User: The target is actin-related protein 2/3 complex subunit 5, from the Closterium peracerosum-strigosum-littorale complex.

Target sequence: MAEEEELAMGSDDEADAESPEEILGKIQDRSQRVNHFLSEGRVPEALKAAVSDPPIATRDQTCKDANWAVVQRALEAVEDVDGAIAGLKSEGCDTLMRYLYRALRTGEAALCARALRVHEKLTEKAGLGCIMRVMADRKHTV

Starting nanobody, numbered sequentially: QVQLVESGGGLVQAGGSLRLSCAASGSISSNDLTGWYRQAPGKQRELVAAILLDGIAAYADSVKGRFTLSRDNAKNTVYLQMNSLKPEDTAVYYCNVGTDRSYWGQGTQVTVSS

Predicted starting complex, target first:
């Protein structure tokens, strides 16, 4: 009998799921690191911090929305896209790609335009496999 | 020891408003990350609103547009303004702080009658 992943619960990791309060604490720490880097004009470091350890396993949409606000702040600071993404490793690229699709879902013109510019350069850097992994994974959403 | 005291609950008719307070004492302040949670009978506790130190607020979809967080650092208190209340909002409401806290007090009961 094959194991099936449940959309709402996941397979056998529901007992290990972080509580919303633990996730929110991590988001607060991330937000402070992002704000610190942005205050110093260090956009690449802010973006890297923003996409670290995202709350993709949780089912709590409020936590996901809180983390999106942190990522959006870093993303909106990006002007030199190649420079901003240069230091991202594979996991960070996948995470950024997830948030770019979330940005596009907002439909907001300025944010969408920025997200498309970042998406183009991120695809050049990370390859189509990044997009395929992100689009195929309906269980781990942002 | 951190002490969090929730207050402001009560019985209200649908469409009404309540303002919940979370007063912090001891080694914690309202500048710490604060989340508001609720638990209805037979349901798991859910996060309904959170405010980060930089002022970013997030709300559950079920309460967006109706609930508003605010912080008063002078009183070491975080508020949850609840407007346009619905029977579905009936629950015990708790406040809590970040990853370093496992304390859950008694909460404050909110009951919304139809």
């Amino acid at each position: 009998m094959a194991e099936e992943e449940e959309l709402a619960m996941g397979s056998d990791d529901e007992a290990d799921a972080e509580s919303p309060e633990e996730i929110l604490g991590k988001i607060q720490d991330r937000s402070q690191r992002v704000n610190h880097f942005l205050s110093e004009g260090r956009v690449p470091e802010a973006l890297k911090a923003a996409v670290s350890d995202p709350p993709i396993a949780t089912r709590d949409q409020t936590c996901k929305d809180a983390n999106w606000a942190v990522v959006q702040r870093a993303l909106e600071a990006v002007e030199d896209v190649d420079g901003a993404i240069a230091g991202l490793k594979s996991e960070g690229c996948d995470t950024l790609m997830r948030y770019l699709y979330r940005a596009l879902r907002t439909g907001e013109a300025a944010l969408c335009a920025r997200a498309l510019r970042v998406h183009e350069k991120l695809t050049e850097k990370a390859g189509l496999g990044c997009i395929m992994r992100v689009m195929a994974d309906r269980k781990h959403t942002v | 020891q951190v002490q969090l005291v929730e207050s402001g609950g009560g019985l209200v008719q649908a469409g009404g408003s309540l303002r919940l307070s979370c007063a912090a004492s001891g080694s914690i302040s309202s500048n710490d990350l604060t989340g508001w949670y609720r638990q209805a009978p037979g349901k798991q506790r859910e996060l309904v609103a959170a405010i980060l130190l930089d002022g970013i607020a997030a709300y559950a979809d079920s309460v967006k547009g109706r609930f508003t967080l605010s912080r008063d650092n002078a009183k070491n208190t975080v508020y949850l303004q609840m407007n346009s209340l619905k029977p579905e909002d009936t629950a015990v409401y708790y406040c809590n702080v970040g990853t370093d806290r496992s304390y859950w007090g008694q909460g404050t009961q909110v009951t919304v009658s139809s």

Reply: All structures and binding effects here are computed rather than measured.

User: What is the expected effect of G55D on the starting design's binding?

Reply: Binding is likely much impaired. The binder's Gly55, in CDR2, has no lasting contact with the target, yet with aspartate there the model finds no reliable binding position. Contacts don't explain this, but the loop may need a backbone shape that glycine adopts most easily.

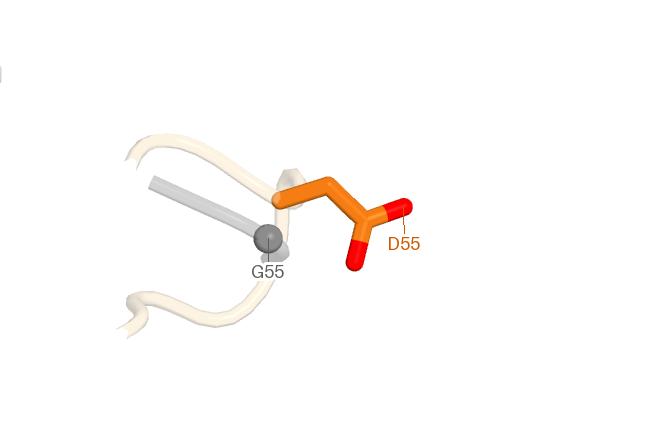
G55D, with no target residue near enough to draw; close-ups show old side chains in gray, new ones in orange and target residues in blue. In every panel, a dashed line is a polar contact in that particular model; only those that persist from model to model count as bonds in the text.

User: How does L53N/D54H fare against the starting design?

Reply: It is predicted to fare worse. In CDR2, the binder's Leu53 rests against the target's Gln28 and Gln32, with a backbone hydrogen bond to Gln28, while its Asp54 only grazes the target's Asn35. The variant's placement is uncertain, and this trial cannot separate the two changes.

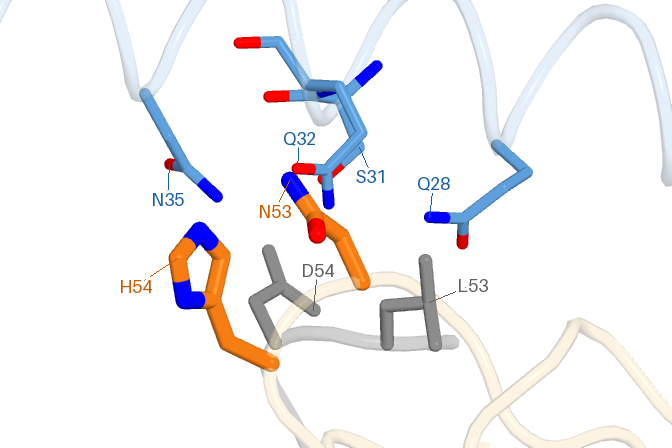
L53N/D54H overlaid on the earlier pose, with target Gln28, Ser31, Gln32 and Asn35.

User: With D54G alone, would the binder hold on more firmly?

Reply: No, far less firmly, by prediction. Although the binder's Asp54 only brushes the target's Asn35, glycine leaves no dependable docking arrangement. The aspartate's charge or its influence on the loop may matter more than that light contact suggests.

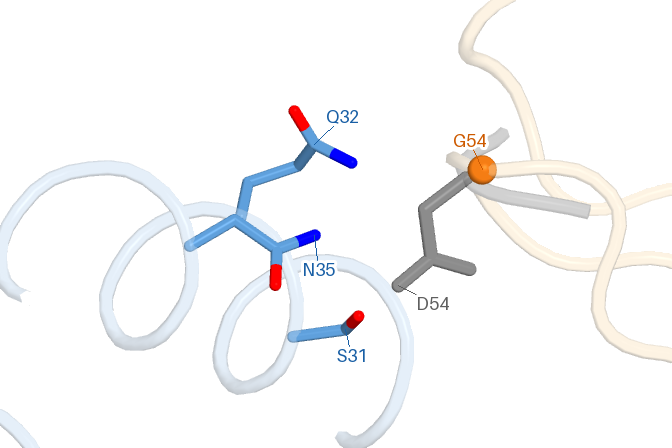
D54G overlaid on the earlier pose, with target Ser31, Gln32 and Asn35.

User: Is L53N/G98R a gain or a loss for binding?

Reply: A predicted gain, making it the best design so far. The binder's Asn53 keeps leucine's contacts with the target's Gln28 and Gln32, including the backbone hydrogen bond, and an amide plausibly suits those polar neighbours. In CDR3, Arg98 lies against the target's Gly25, which Gly98 hardly reached.

Elsewhere, the binder's Asp54 gains a salt bridge to the target's Arg73, while its Ala58 loses contact with the target's Asp65. Both changes carry forward, though neither can be credited alone.

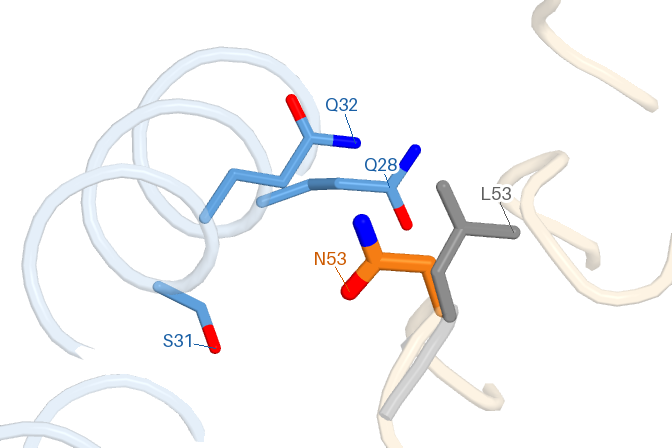
L53N, with target Gln28, Ser31 and Gln32.

User: What is expected of L52V, relative to this new best design?

Reply: Binding is likely impaired. The binder's Leu52, in CDR2, sits against the target's Gln28. With valine, the nanobody docks differently, and that residue meets the target's Tyr101 instead. The shorter side chain may be unable to support the original fit.

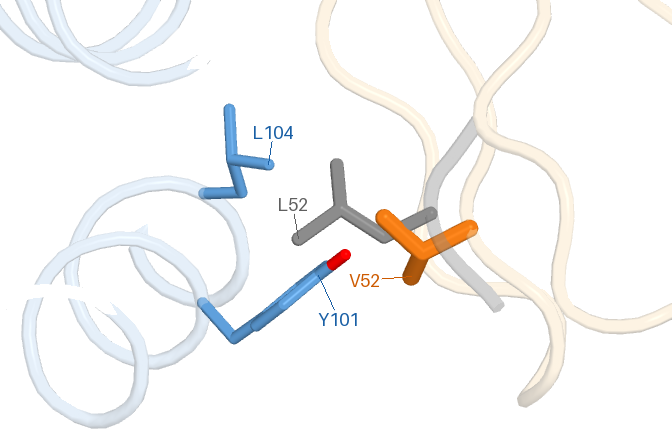
L52V, with the old binder overlaid on the new pose and target Tyr101 and Leu104 drawn.

User: How does L52V/D54G compare with the best design so far?

Reply: It fares much worse in the predictions, with no trustworthy placement. Besides shortening the binder's Leu52, it removes Asp54, which in the best design so far hydrogen-bonds to the target's Ser31 and Asn35 and pairs with its Arg73. Glycine has no side chain to do either. Each change has also lost ground separately, so both may contribute.

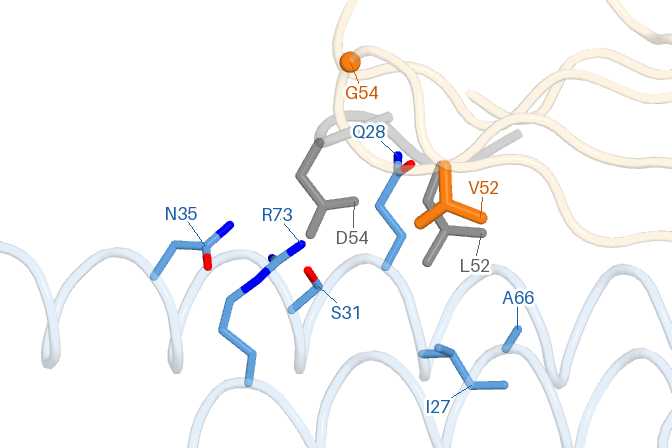
L52V/D54G overlaid on the earlier pose, with target Ile27, Gln28, Ser31, Asn35, Ala66 and Arg73.

User: Would N53Q/Y59R give a firmer hold?

Reply: No, a far weaker one is predicted, and the binder finds no clear position. Glutamine lengthens the binder's Asn53, which fits against the target's Gln28 and Gln32. Arginine replaces CDR2's Tyr59, which skims the target's Thr62 and Asp65. A positive charge near Asp65 might look attractive, but no salt bridge is established, and either change could be responsible.

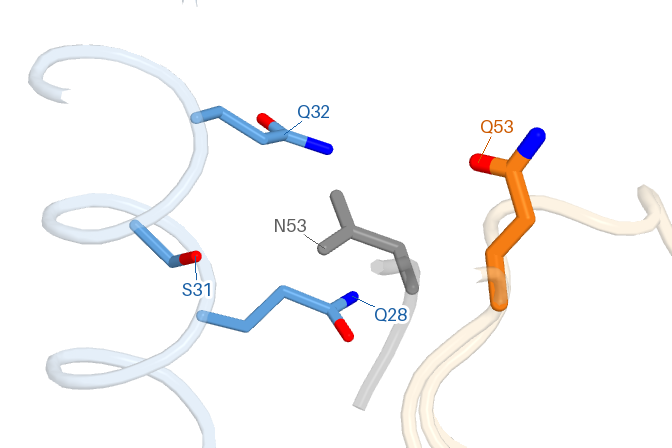
N53Q overlaid on the earlier pose, with target Gln28, Ser31 and Gln32.

User: On the L53N/G98R background, is G55D a gain or a loss?

Reply: Seemingly a large loss in predicted binding. The binder's Gly55 still makes no stable contact, and aspartate again leaves the docking unresolved. A role in shaping the loop remains plausible, as would repulsion between the added charge and the binder's own Asp54.

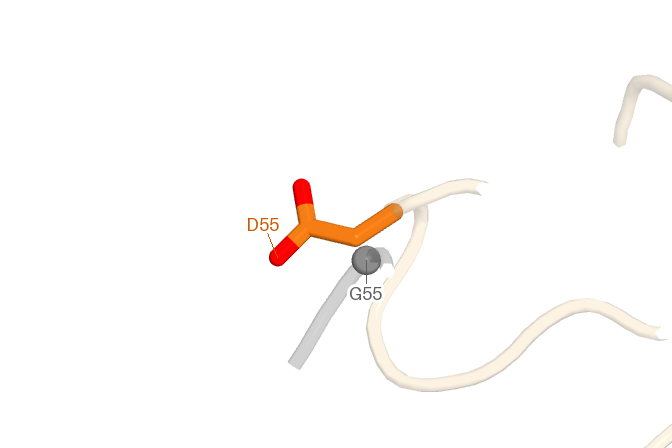
G55D overlaid on the earlier pose, with no target residue near enough to draw.

User: What binding outcome is expected for A58Y?

Reply: It is likely greatly impaired. The binder's Ala58, in CDR2, nestles against the target's Ala66, and the tyrosine variant has no convincing fit. Two alanines in contact let the backbones approach closely, so there is probably little room for an aromatic ring.

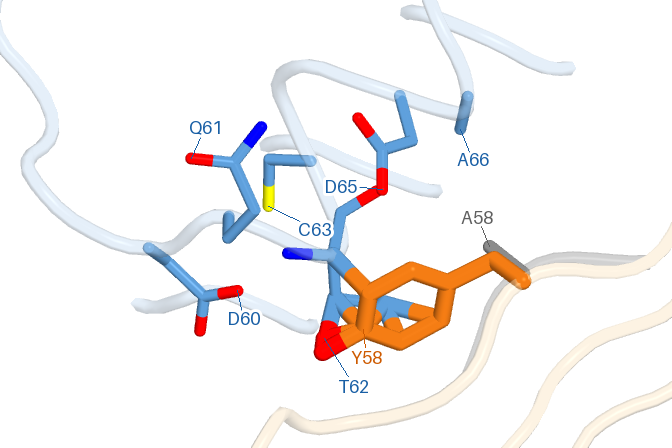
A58Y, with target Asp60, Gln61, Thr62, Cys63, Asp65 and Ala66.

User: How does I56A fare?

Reply: Much worse than the best design so far, by prediction. The binder's Ile56, also in CDR2, covers the target's Ala69, and with alanine no arrangement is well supported. The target's small side chain probably needs a larger nonpolar partner to reach it and shield it from water.

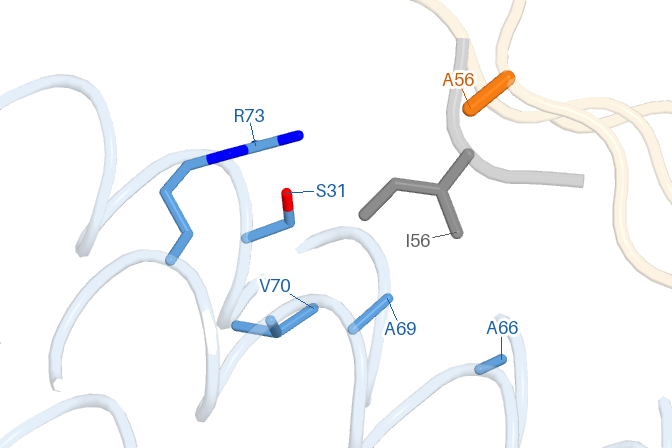
I56A overlaid on the earlier pose, with target Ser31, Ala66, Ala69, Val70 and Arg73.

User: Would the binder grip more tightly with N53H/D54W?

Reply: No, the computed grip is far weaker, with no credible binding position. Histidine puts a ring where the binder's Asn53 meets the target's Gln28 and Gln32. Tryptophan replaces the carboxylate through which Asp54 engages the target's Ser31, Asn35 and Arg73. Losing those polar bonds is a plausible cause, though the histidine may contribute too.

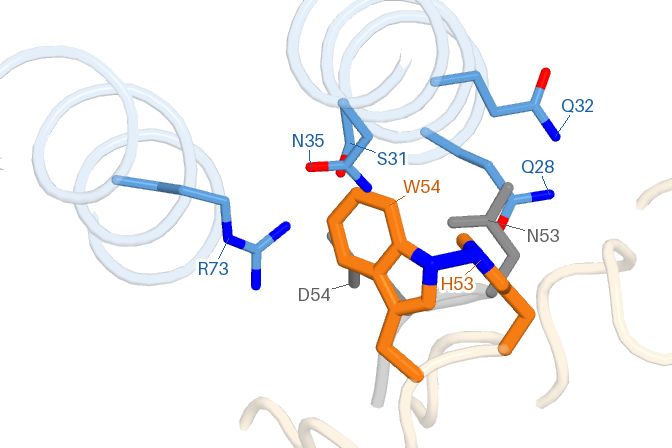
N53H/D54W overlaid on the earlier pose, with target Gln28, Ser31, Gln32, Asn35 and Arg73.

User: Does L33I count as a gain or a loss?

Reply: A large predicted loss. The binder's Leu33, in CDR1, makes a hydrophobic contact with the target's Leu24, and the isoleucine variant cannot be placed with confidence. Isoleucine is the same size but branches nearer the backbone, which suggests that shape matters here as well as hydrophobicity.

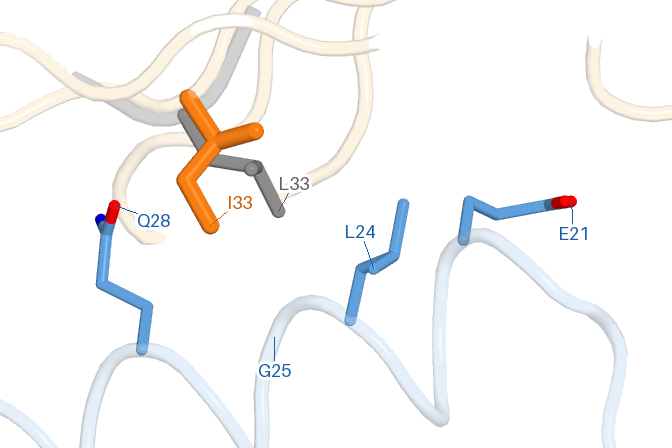
L33I overlaid on the earlier pose, with target Glu21, Leu24, Gly25 and Gln28.

User: What is the expected outcome of I56H/N96Q?

Reply: Binding is likely severely impaired, and the docking is uncertain. Histidine puts a polar ring where the binder's Ile56 meets the target's Ala69, while glutamine extends CDR3's Asn96, which only just reaches the target's Glu21. Together with I56A, this fits a need for nonpolar bulk at position 56, but N96Q's share is unknown.

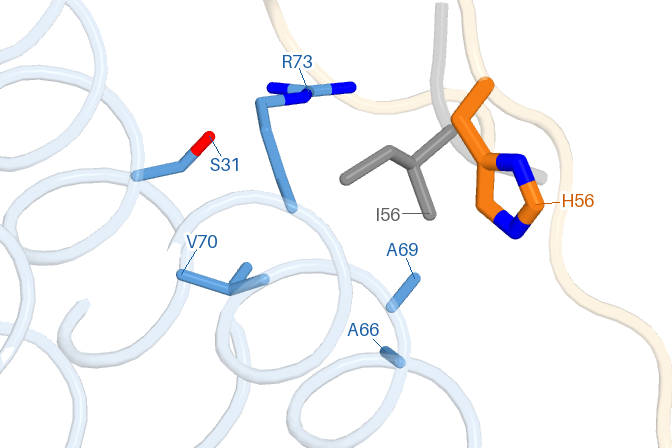
I56H overlaid on the earlier pose, with target Ser31, Ala66, Ala69, Val70 and Arg73.

User: How does D32G compare with the best design so far?

Reply: It is predicted to fare far better, and it carries forward into a new best design. The binder's residue 32, in CDR1, only brushes the target's Gln28, whether aspartate or glycine, so its own contacts don't explain the gain. Elsewhere, the binder's Ala50 now meets the target's Leu24, and its Ala58 regains the target's Asp65. Glycine may let CDR1 relax so that the whole face seats more closely. Removing a negative charge could also help near a helix bearing the target's Glu21 and Glu22.

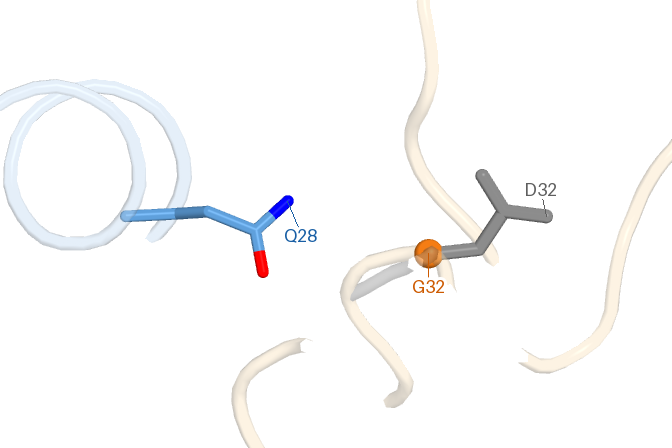
D32G, with target Gln28.

User: With D32G in place, would G55D make the hold firmer?

Reply: No, it is modelled as less firm. Where the binder's Gly55 has no consistent contact, Asp55 does form a salt bridge with the target's Arg73. It may compete with the binder's Asp54 for that partner, or strain the loop. Strain would fit all the G55D trials, and a new salt bridge evidently need not improve a design.

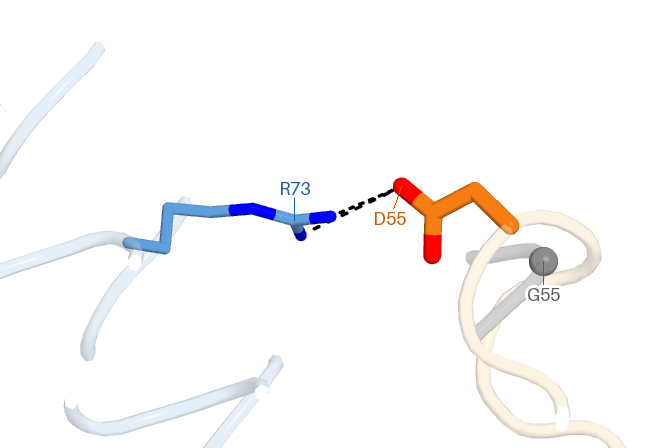
G55D, with target Arg73.

User: And is L52V a gain or a loss on this background?

Reply: Seemingly a heavy loss in computed binding. The binder's Leu52 still leans on the target's Gln28, and valine leaves no settled position. As before, leucine's extra reach appears to help hold the nanobody at this site.

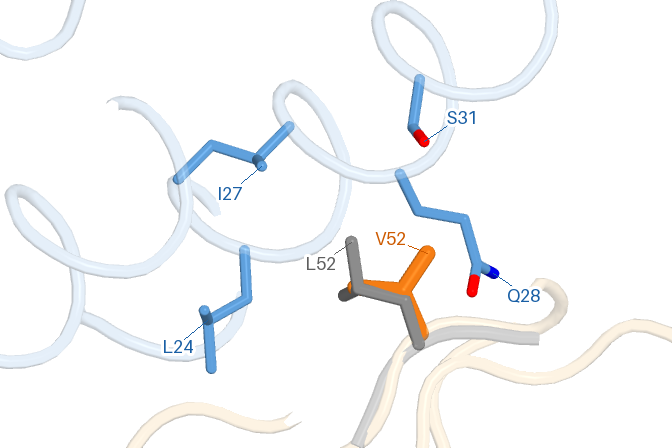
L52V overlaid on the earlier pose, with target Leu24, Ile27, Gln28 and Ser31.

User: Which design is best overall?

Reply: The one carrying D32G/L53N/G98R. It is predicted to bind far better than the starting design, with moderate confidence in its modelled interface.

Final sequence: QVQLVESGGGLVQAGGSLRLSCAASGSISSNGLTGWYRQAPGKQRELVAAILNDGIAAYADSVKGRFTLSRDNAKNTVYLQMNSLKPEDTAVYYCNVRTDRSYWGQGTQVTVSS

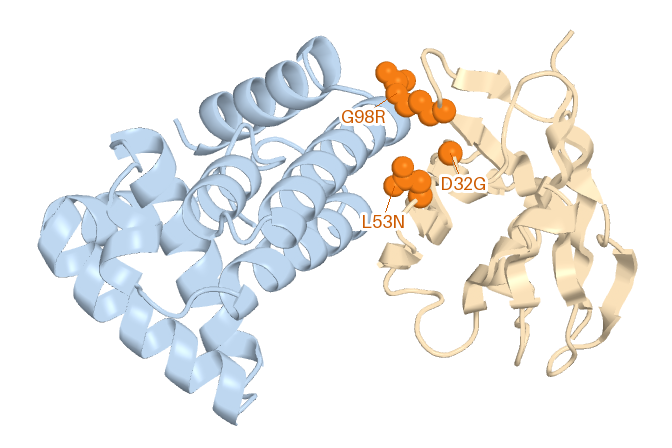
The final complex, with the target in pale blue, the binder in pale orange and the changed side chains as orange spheres.

User: What does this target want from a binder?

Reply: The predictions favor a close fit across its helices, carried largely by CDR2. The binder's position 54 wants aspartate, to engage the target's Ser31, Asn35 and Arg73. Position 56 suits a sizeable nonpolar side chain, with isoleucine covering the target's Ala69, Val70 and Arg73. Position 58 is best kept small against the target's Asp65 and Ala66. Leucines are preferred at binder positions 33 and 52, facing the target's Leu24 and Gln28 respectively, and glycines at 32 and 55. The binder's Asn53 and Arg98 are supported only as a pair.

The framework contributes too, although no trial varies these contacts. The binder's Leu47 and Ala50 meet the target's Leu24, and its Tyr37 and Trp104 meet the target's Glu21. Its Ala60 makes a backbone hydrogen bond with the target's Thr62, and its Lys64 pairs with the target's Asp65, though the binder's like-charged Asp61 also lies close.

In the binder, the predictions argue against aspartate at 32 or 55, a bulky ring at 58, shrinking 56, swapping either leucine at 33 or 52 for a side chain that branches nearer the backbone, and giving up the carboxylate at 54.